Tuning a minibinder against a Prochlorococcus Nif11 domain

The target is a Nif11 domain-containing protein from Prochlorococcus.

Target sequence: MANQLGQFIRKSKSDASLKAQLKSNCADVVAIAKAHGFVITEEDLNDFEESSKAFIDRTIKSIGMGDPEETMKRYQVYNLVLSAWIRQKTKPIQL

Starting minibinder: MDPEVREFMDTLISFMRKKTDLSDYGANFVRPIFIAIDRKLKSDPSSKDAIIESGEKIYKFILKYNALSESDPDVKKLRKKLDEFVAWIKSQ

In silico complex, binder last:
Amino acid sequence: MANQLGQFIRKSKSDASLKAQLKSNCADVVAIAKAHGFVITEEDLNDFEESSKAFIDRTIKSIGMGDPEETMKRYQVYNLVLSAWIRQKTKPIQL
Amino acid sequence: MDPEVREFMDTLISFMRKKTDLSDYGANFVRPIFIAIDRKLKSDPSSKDAIIESGEKIYKFILKYNALSESDPDVKKLRKKLDEFVAWIKSQ
Repeated sequence: MANQLGQFIRKSKSDASLKAQLKSNCADVVAIAKAHGFVITEEDLNDFEESSKAFIDRTIKSIGMGDPEETMKRYQVYNLVLSAWIRQKTKPIQL
Repeated sequence: MDPEVREFMDTLISFMRKKTDLSDYGANFVRPIFIAIDRKLKSDPSSKDAIIESGEKIYKFILKYNALSESDPDVKKLRKKLDEFVAWIKSQ
């Protein structure tokens, strides 16, 4: 399967060590993925974030319900790869 | 909720529990979506095409970001139920 990001996401749902690494405030998602044997890029992660936002926005518009920001927060609780990537992009570089 | 909407919602939740983490946001995310779909189909029949398109995108999104193959017997069952749900929507 060429979809290494999907495989990484799936592993993150069952692997306690990987979950702990992704929950770190200083998580570097590409480096963590590489350490677990997955080659993913910042472009893959940006595409995933974009796809997730589009899905949520589409759902809200189609059915006229929900708060997009709250919905995205709920999704991030259960998708540690997405939440780690968003956190990594929005935090200052840590020493 | 219309039994056809509930049946597909329950099928999707069972699929996600079996193929992804049960604590996955998907279960908590899915139920409000289907409650809203049920209301939207009743109040605005012109929404059918958008809802059908969203179902296909949800299916593809789930497969891609959980690395699930269309050859997986559980995915085939989900696909069949999605097709039945779409047919039912079109018949409304």

All structures and binding effects described here come from computation, and none has been measured in a lab.

The first variant changes the binder's tyrosine 25 to aspartate, phenylalanine 29 to leucine and lysine 57 to leucine. With these adopted, the binder is predicted to hold the target more tightly, and the variant becomes the current lead. On the binder's second helix, Asp25 gives up the tyrosine's packing against the target's Arg74 and Tyr78 and only grazes Val77. Leu29 rests on the target's Arg74 and Tyr75, where phenylalanine met Phe55 and Thr71. On the third helix, Lys57 held a positive charge near the target's Arg58, while leucine packs against that arginine. Relieving the repulsion plausibly helps, though the three changes share the credit.

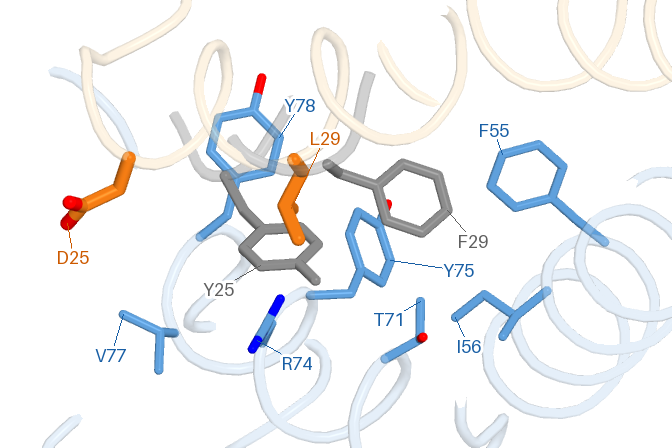
Phenylalanine 29 to leucine and tyrosine 25 to aspartate near the target's Phe55, Arg74, Tyr75 and Tyr78, with old side chains in gray, new ones in orange and target residues in blue. Dashes in these pictures mark polar contacts in a single prediction; only those that persist from model to model count as bonds in the text.

Next come alanine 50 to asparagine, isoleucine 58 to methionine and asparagine 66 to tyrosine, all on the binder's third helix. The predicted effect on binding is very unfavorable. In the lead, Ala50 touches the target's Ser62, Ile58 lies against its Phe55, and Asn66 hydrogen bonds to its Lys13. Each replacement is longer or bulkier, so crowding is possible, but the variant finds no reliable placement on the target and the cause stays open.

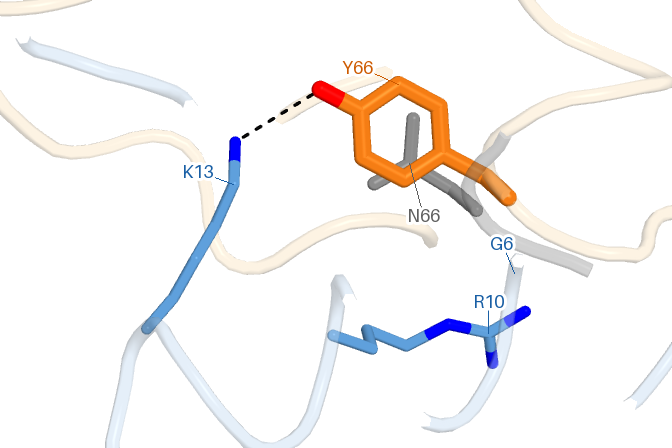
Asparagine 66 to tyrosine, with the target's Gly6, Arg10 and Lys13.

Once aspartate 21 goes to glutamate, phenylalanine 61 to glutamine and tyrosine 65 to leucine, the modelled interaction is badly undermined. The binder's Asp21, in a loop, only brushes the target's Ser14, but the two third-helix rings do much more. Phe61 sits against the target's Ser51, Ser52, Phe55 and Tyr75, while Tyr65 nestles among its Leu5, Ile9, Phe48 and Ser51 and hydrogen bonds to that serine. No convincing complex emerges, and losing both rings is the likeliest reason.

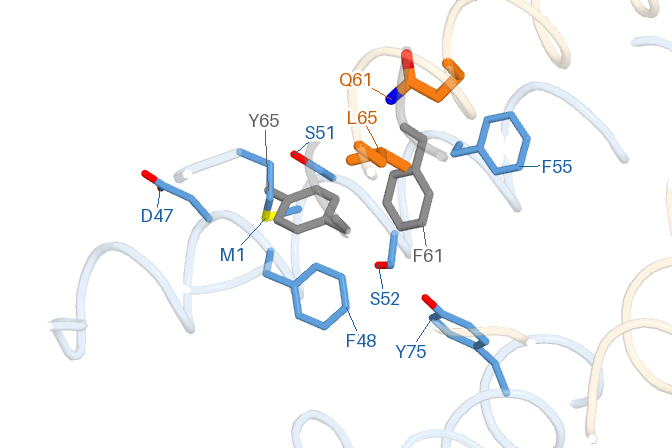
Tyrosine 65 to leucine and phenylalanine 61 to glutamine, with the target's Phe48, Ser51, Ser52, Phe55 and Tyr75.

Another variant changes only tyrosine 65 to arginine. As long as this is included, the binder is expected to fall far short of the current lead. Its position on the target becomes uncertain, and here a single change is responsible. The target's Leu5, Ile9 and Phe48 make a greasy site that seems well suited to a flat ring and poorly suited to a flexible, charged chain.

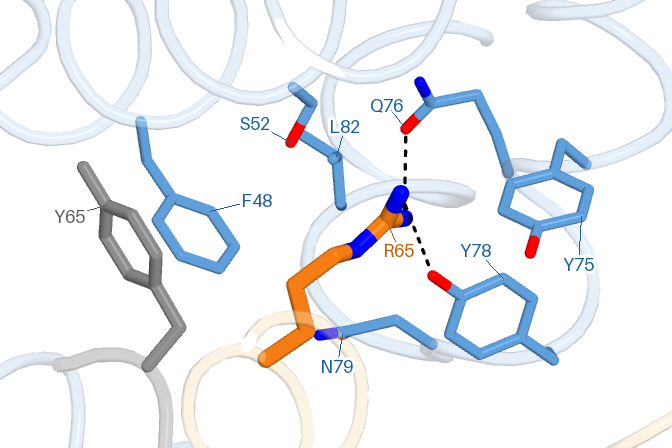
Tyrosine 65 to arginine, with the target's Phe48, Ser52, Tyr75 and Tyr78.

With proline 32 changed to glutamate and serine 54 to isoleucine, the binder is predicted to bind more tightly, and both changes are carried forward. Pro32, on the second helix, hardly reached the target's Met65. Glutamate packs against it and forms a salt bridge with the target's Arg74, and removing a proline may also steady the helix. On the third helix, Ile54 trades the serine's hydrogen bond to the target's Ser62 for packing on Thr59 and Ser62. The binder's Thr20 also gains hydrogen bonds to the target's Tyr78. Either change could account for the improvement.

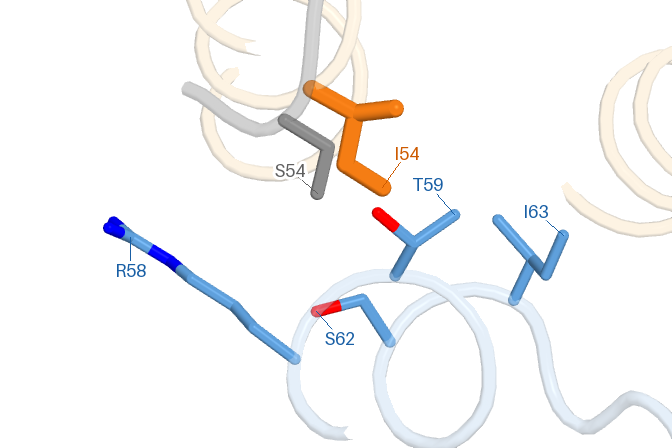
Serine 54 to isoleucine, with the target's Arg58, Thr59, Ser62 and Ile63.

Glutamate 56 to isoleucine follows, on the binder's third helix. Its computed effect is favorable for binding, and it joins the lead. Neither side chain makes lasting contact with the target, so the interface does not explain the gain. An effect on the binder's own fold is one possibility.

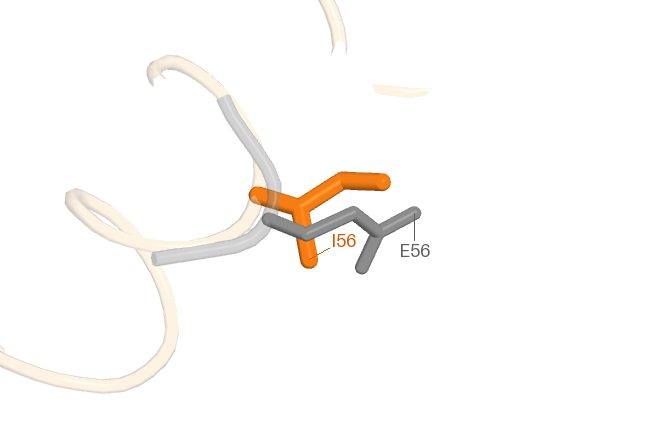
Glutamate 56 to isoleucine, with no target residue close enough to draw.

Once alanine 67 is changed to glycine, the predicted interaction stays about as it is in the current lead, which keeps its alanine. In the loop after the third helix, Ala67 packs against the target's Gly6 and Gln7. Glycine only skims these and nearby Asn3 and Arg10, while the binder's Leu68 settles against Arg10. That new contact may offset the missing methyl group.

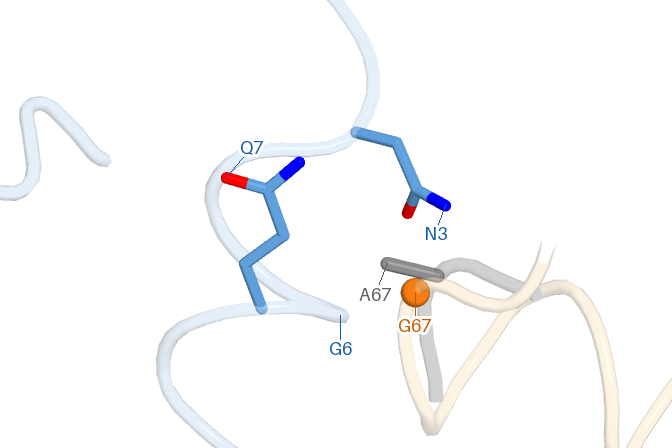
Alanine 67 to glycine, with the target's Asn3, Gly6 and Gln7.

A variant carrying leucine 22 to tyrosine and isoleucine 54 to leucine is expected to underperform the current lead by a wide margin. The contacts offer little explanation. The binder's loop residue 22 packs on the target's Tyr78 either way, and Leu54 keeps the target's Thr59 and Ser62 while adding Ile63. The binder's Leu29 does lose the target's Arg74, and fresh contacts appear at the target's Asn3 and Arg10. The new shapes may nudge the binder into a poorer fit.

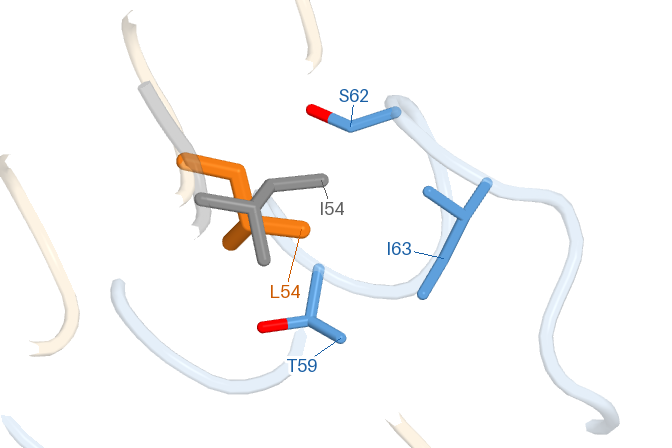
Isoleucine 54 to leucine, with the target's Thr59, Ser62 and Ile63.

When the binder adopts leucine 78 to phenylalanine, it is predicted to bind more loosely. This position is on its fourth helix and has no consistent contact with the target before or after. The interface gives no reason for the loss, although a larger ring could disturb how the binder's helices pack together.

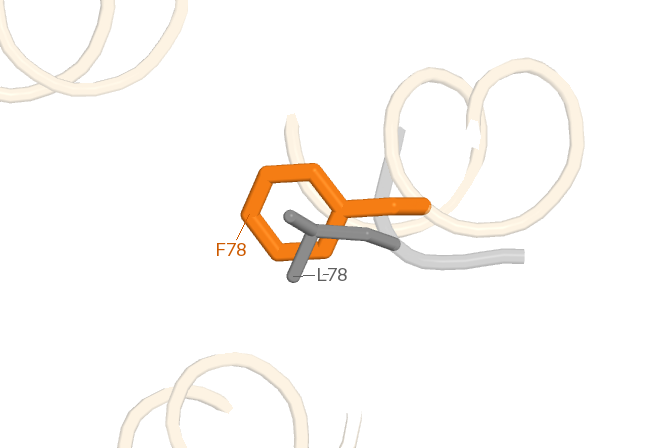
Leucine 78 to phenylalanine in the binder, with no target residue near enough to show.

For glycine 26 to leucine together with tyrosine 65 to leucine, the modelled effect is strongly unfavorable. Gly26, on the binder's second helix, lies just within reach of the target's Tyr78, where a leucine might be cramped. At position 65, leucine stays hydrophobic but lacks both the ring and the hydroxyl that bonds to the target's Ser51. As with the earlier variant containing Leu65, no dependable binding arrangement is found, though neither tests that change alone.

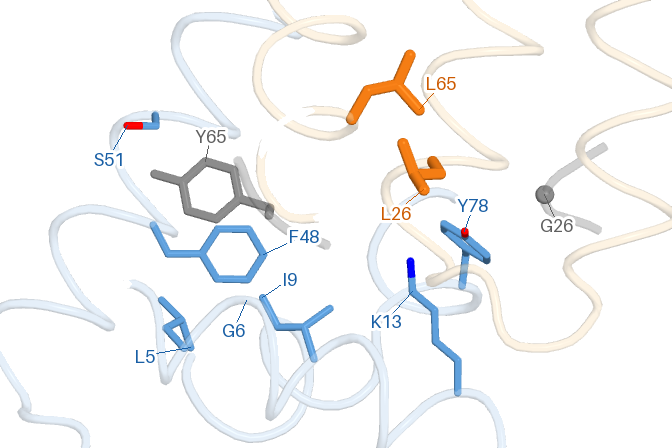
Tyrosine 65 to leucine and glycine 26 to leucine, laid onto the earlier design's pose, with the target's Leu5, Ile9, Phe48, Ser51 and Tyr78.

Once isoleucine 58 is changed to glycine, the predicted interaction is strengthened, and this variant takes over as the lead. That is surprising, since glycine tends to destabilize helices and retains only a trace of the isoleucine's contact with the target's Phe55. The binder's Phe61 also leaves Phe55, and its Ile33 and Ile37 leave the target's Met65 and Ile63. In exchange, the binder's Ile54 reaches the target's Arg58, and its Thr20 gains a backbone hydrogen bond with the target's Lys13. Removing bulk may let the binder seat itself a little differently.

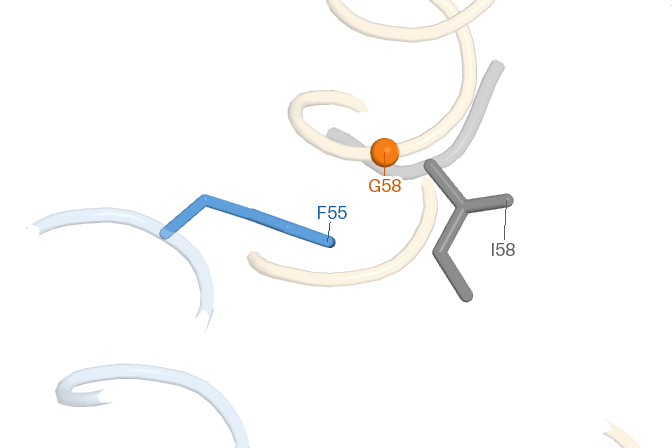
Isoleucine 58 to glycine, beside the target's Phe55.

With alanine 50 to serine and leucine 57 to glutamate included, the binder is expected to track the current lead closely, and neither change is kept. Position 50 makes only glancing contact with the target's Ser62 in both forms. Glu57 still lies against the target's Phe55 and replaces the leucine's packing on Arg58 with a salt bridge. However, the binder's Glu53 and Ile54 stop packing on that arginine, and the bond from its Thr20 to the target's Lys13 disappears. The gains and losses appear to cancel.

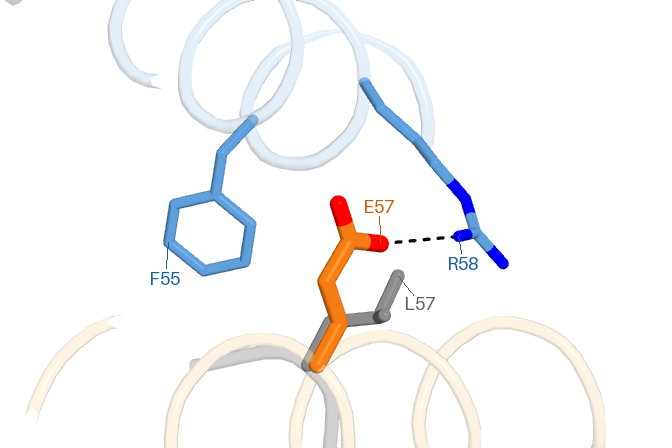
Leucine 57 to glutamate, with the target's Phe55 and Arg58.

After leucine 29 goes to isoleucine and tyrosine 65 to glutamate, the binder is predicted to hold on much more loosely. Ile29 keeps the target's Arg74 but loses Thr71. Glu65 still touches the target's Phe48 and finds a hydrogen bond to Tyr75, but gives up Leu5, Ile9 and Ser51. Placing a charge in the tyrosine's hydrophobic site is probably the larger cost, although Ile29 may contribute.

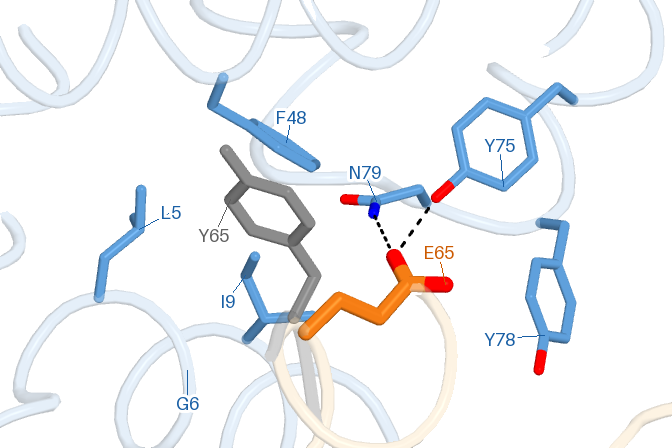
Tyrosine 65 to glutamate, with the target's Leu5, Ile9, Phe48 and Tyr75.

Lysine 19 to arginine, on the binder's first helix, has a sharply unfavorable predicted effect. The lysine makes only faint contact with the target's Arg10, and the variant has no trustworthy docked structure to compare. Both side chains are positive, so charge alone is no explanation. The bulkier arginine may be harder to fit beside Arg10, but that is a guess.

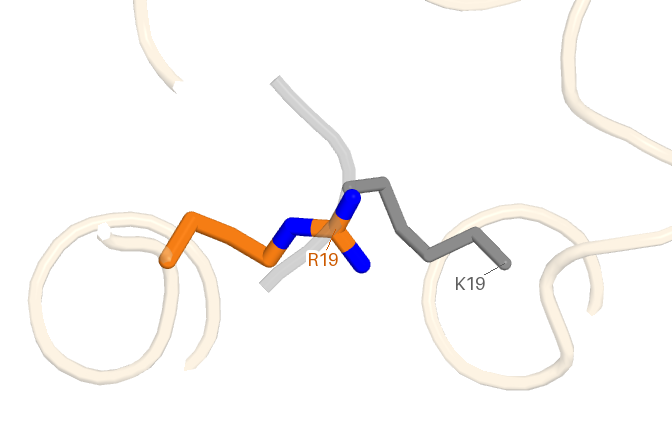
Lysine 19 to arginine, laid onto the earlier design's pose, with no target residue close enough to draw.

Once lysine 40 is changed to valine, the computed interaction is severely weakened. Lys40, on the binder's second helix, packs against the target's Ile63, presumably using the long hydrocarbon stretch below its charge. Valine is shorter and less comfortable in a helix. Either could matter, but the variant cannot be placed on the target with enough certainty to tell.

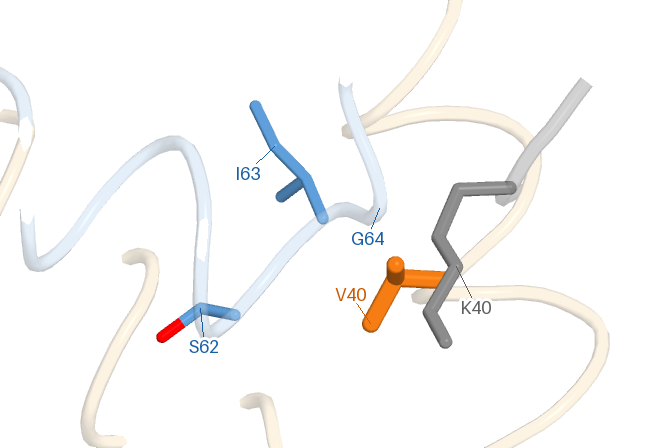
Lysine 40 to valine, with the target's Ser62, Ile63 and Gly64.

As long as aspartate 21 to asparagine and leucine 57 to tyrosine are included, the binder is expected to underperform the current lead. Asn21 turns a marginal loop contact into packing on the target's Lys13 and a hydrogen bond to the backbone of its Arg10. Tyr57 keeps the target's Phe55 but loses Arg58, and the binder's Glu53 stops packing there too. The bond between the binder's Thr20 and the target's Lys13 also goes. Contacts given up with Gly58 return, yet apparently do not compensate, and the two changes cannot be judged separately.

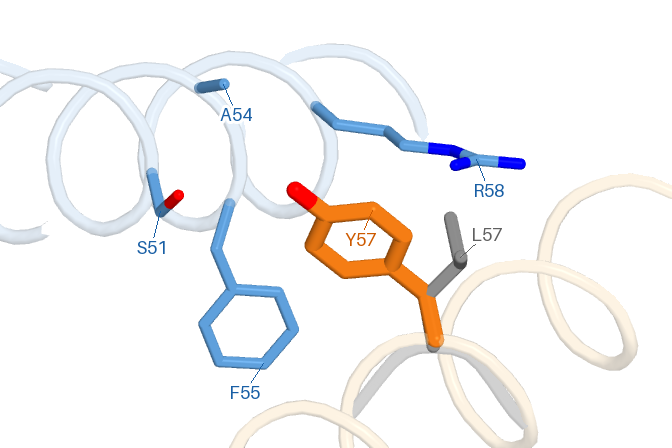
Leucine 57 to tyrosine, with the target's Ser51, Ala54, Phe55 and Arg58.

The best design overall is the lead that emerged with isoleucine 58 to glycine, and it also carries Asp25, Leu29, Glu32, Ile54, Ile56 and Leu57. It is predicted to bind far better than the starting design, with a confidently modelled interface.

Final sequence: MDPEVREFMDTLISFMRKKTDLSDDGANLVREIFIAIDRKLKSDPSSKDAIIEIGILGYKFILKYNALSESDPDVKKLRKKLDEFVAWIKSQ

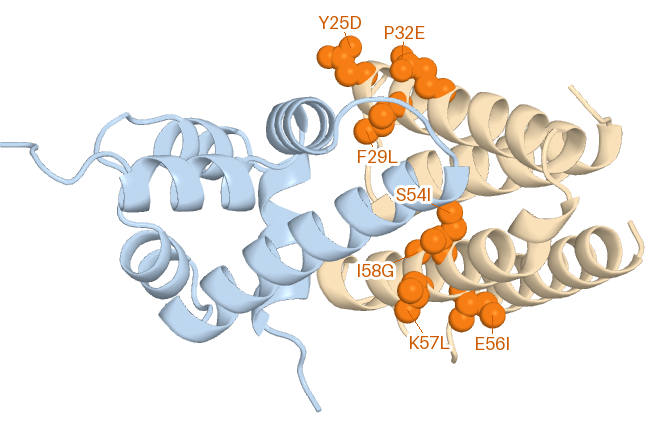
The whole final complex, with the target in pale blue, the binder in pale orange and side chains that differ from the start as orange spheres.

The predictions favor a binder anchored by rings on its third helix: Tyr65 among the target's Leu5, Ile9, Phe48 and Ser51, and Phe61 against its Ser51, Ser52 and Tyr75. Every variant replacing Tyr65 fares far worse, while Phe61 is only ever changed alongside it. Nearby, the binder's Thr20, Asn66 and Ala67 supply hydrogen bonds to the target's Arg10 and Lys13, and its Leu22 rests on the target's Tyr78.

Around the target's arginines, the favored designs offer aliphatic packing and negative charge: Leu29 and Glu32 at Arg74, and Glu53, Ile54 and Leu57 at Arg58. Glutamate also seems tolerated at binder position 57, whereas lysine there puts like charges together. The models prefer glycine to isoleucine at binder position 58, facing the target's Phe55, and keep small Ala36 and long Lys40 against its Ile63. Away from the interface, they favor isoleucine at binder position 56. The changes they warn against most directly are a charged residue at 65, arginine at 19, valine at 40 and phenylalanine at 78.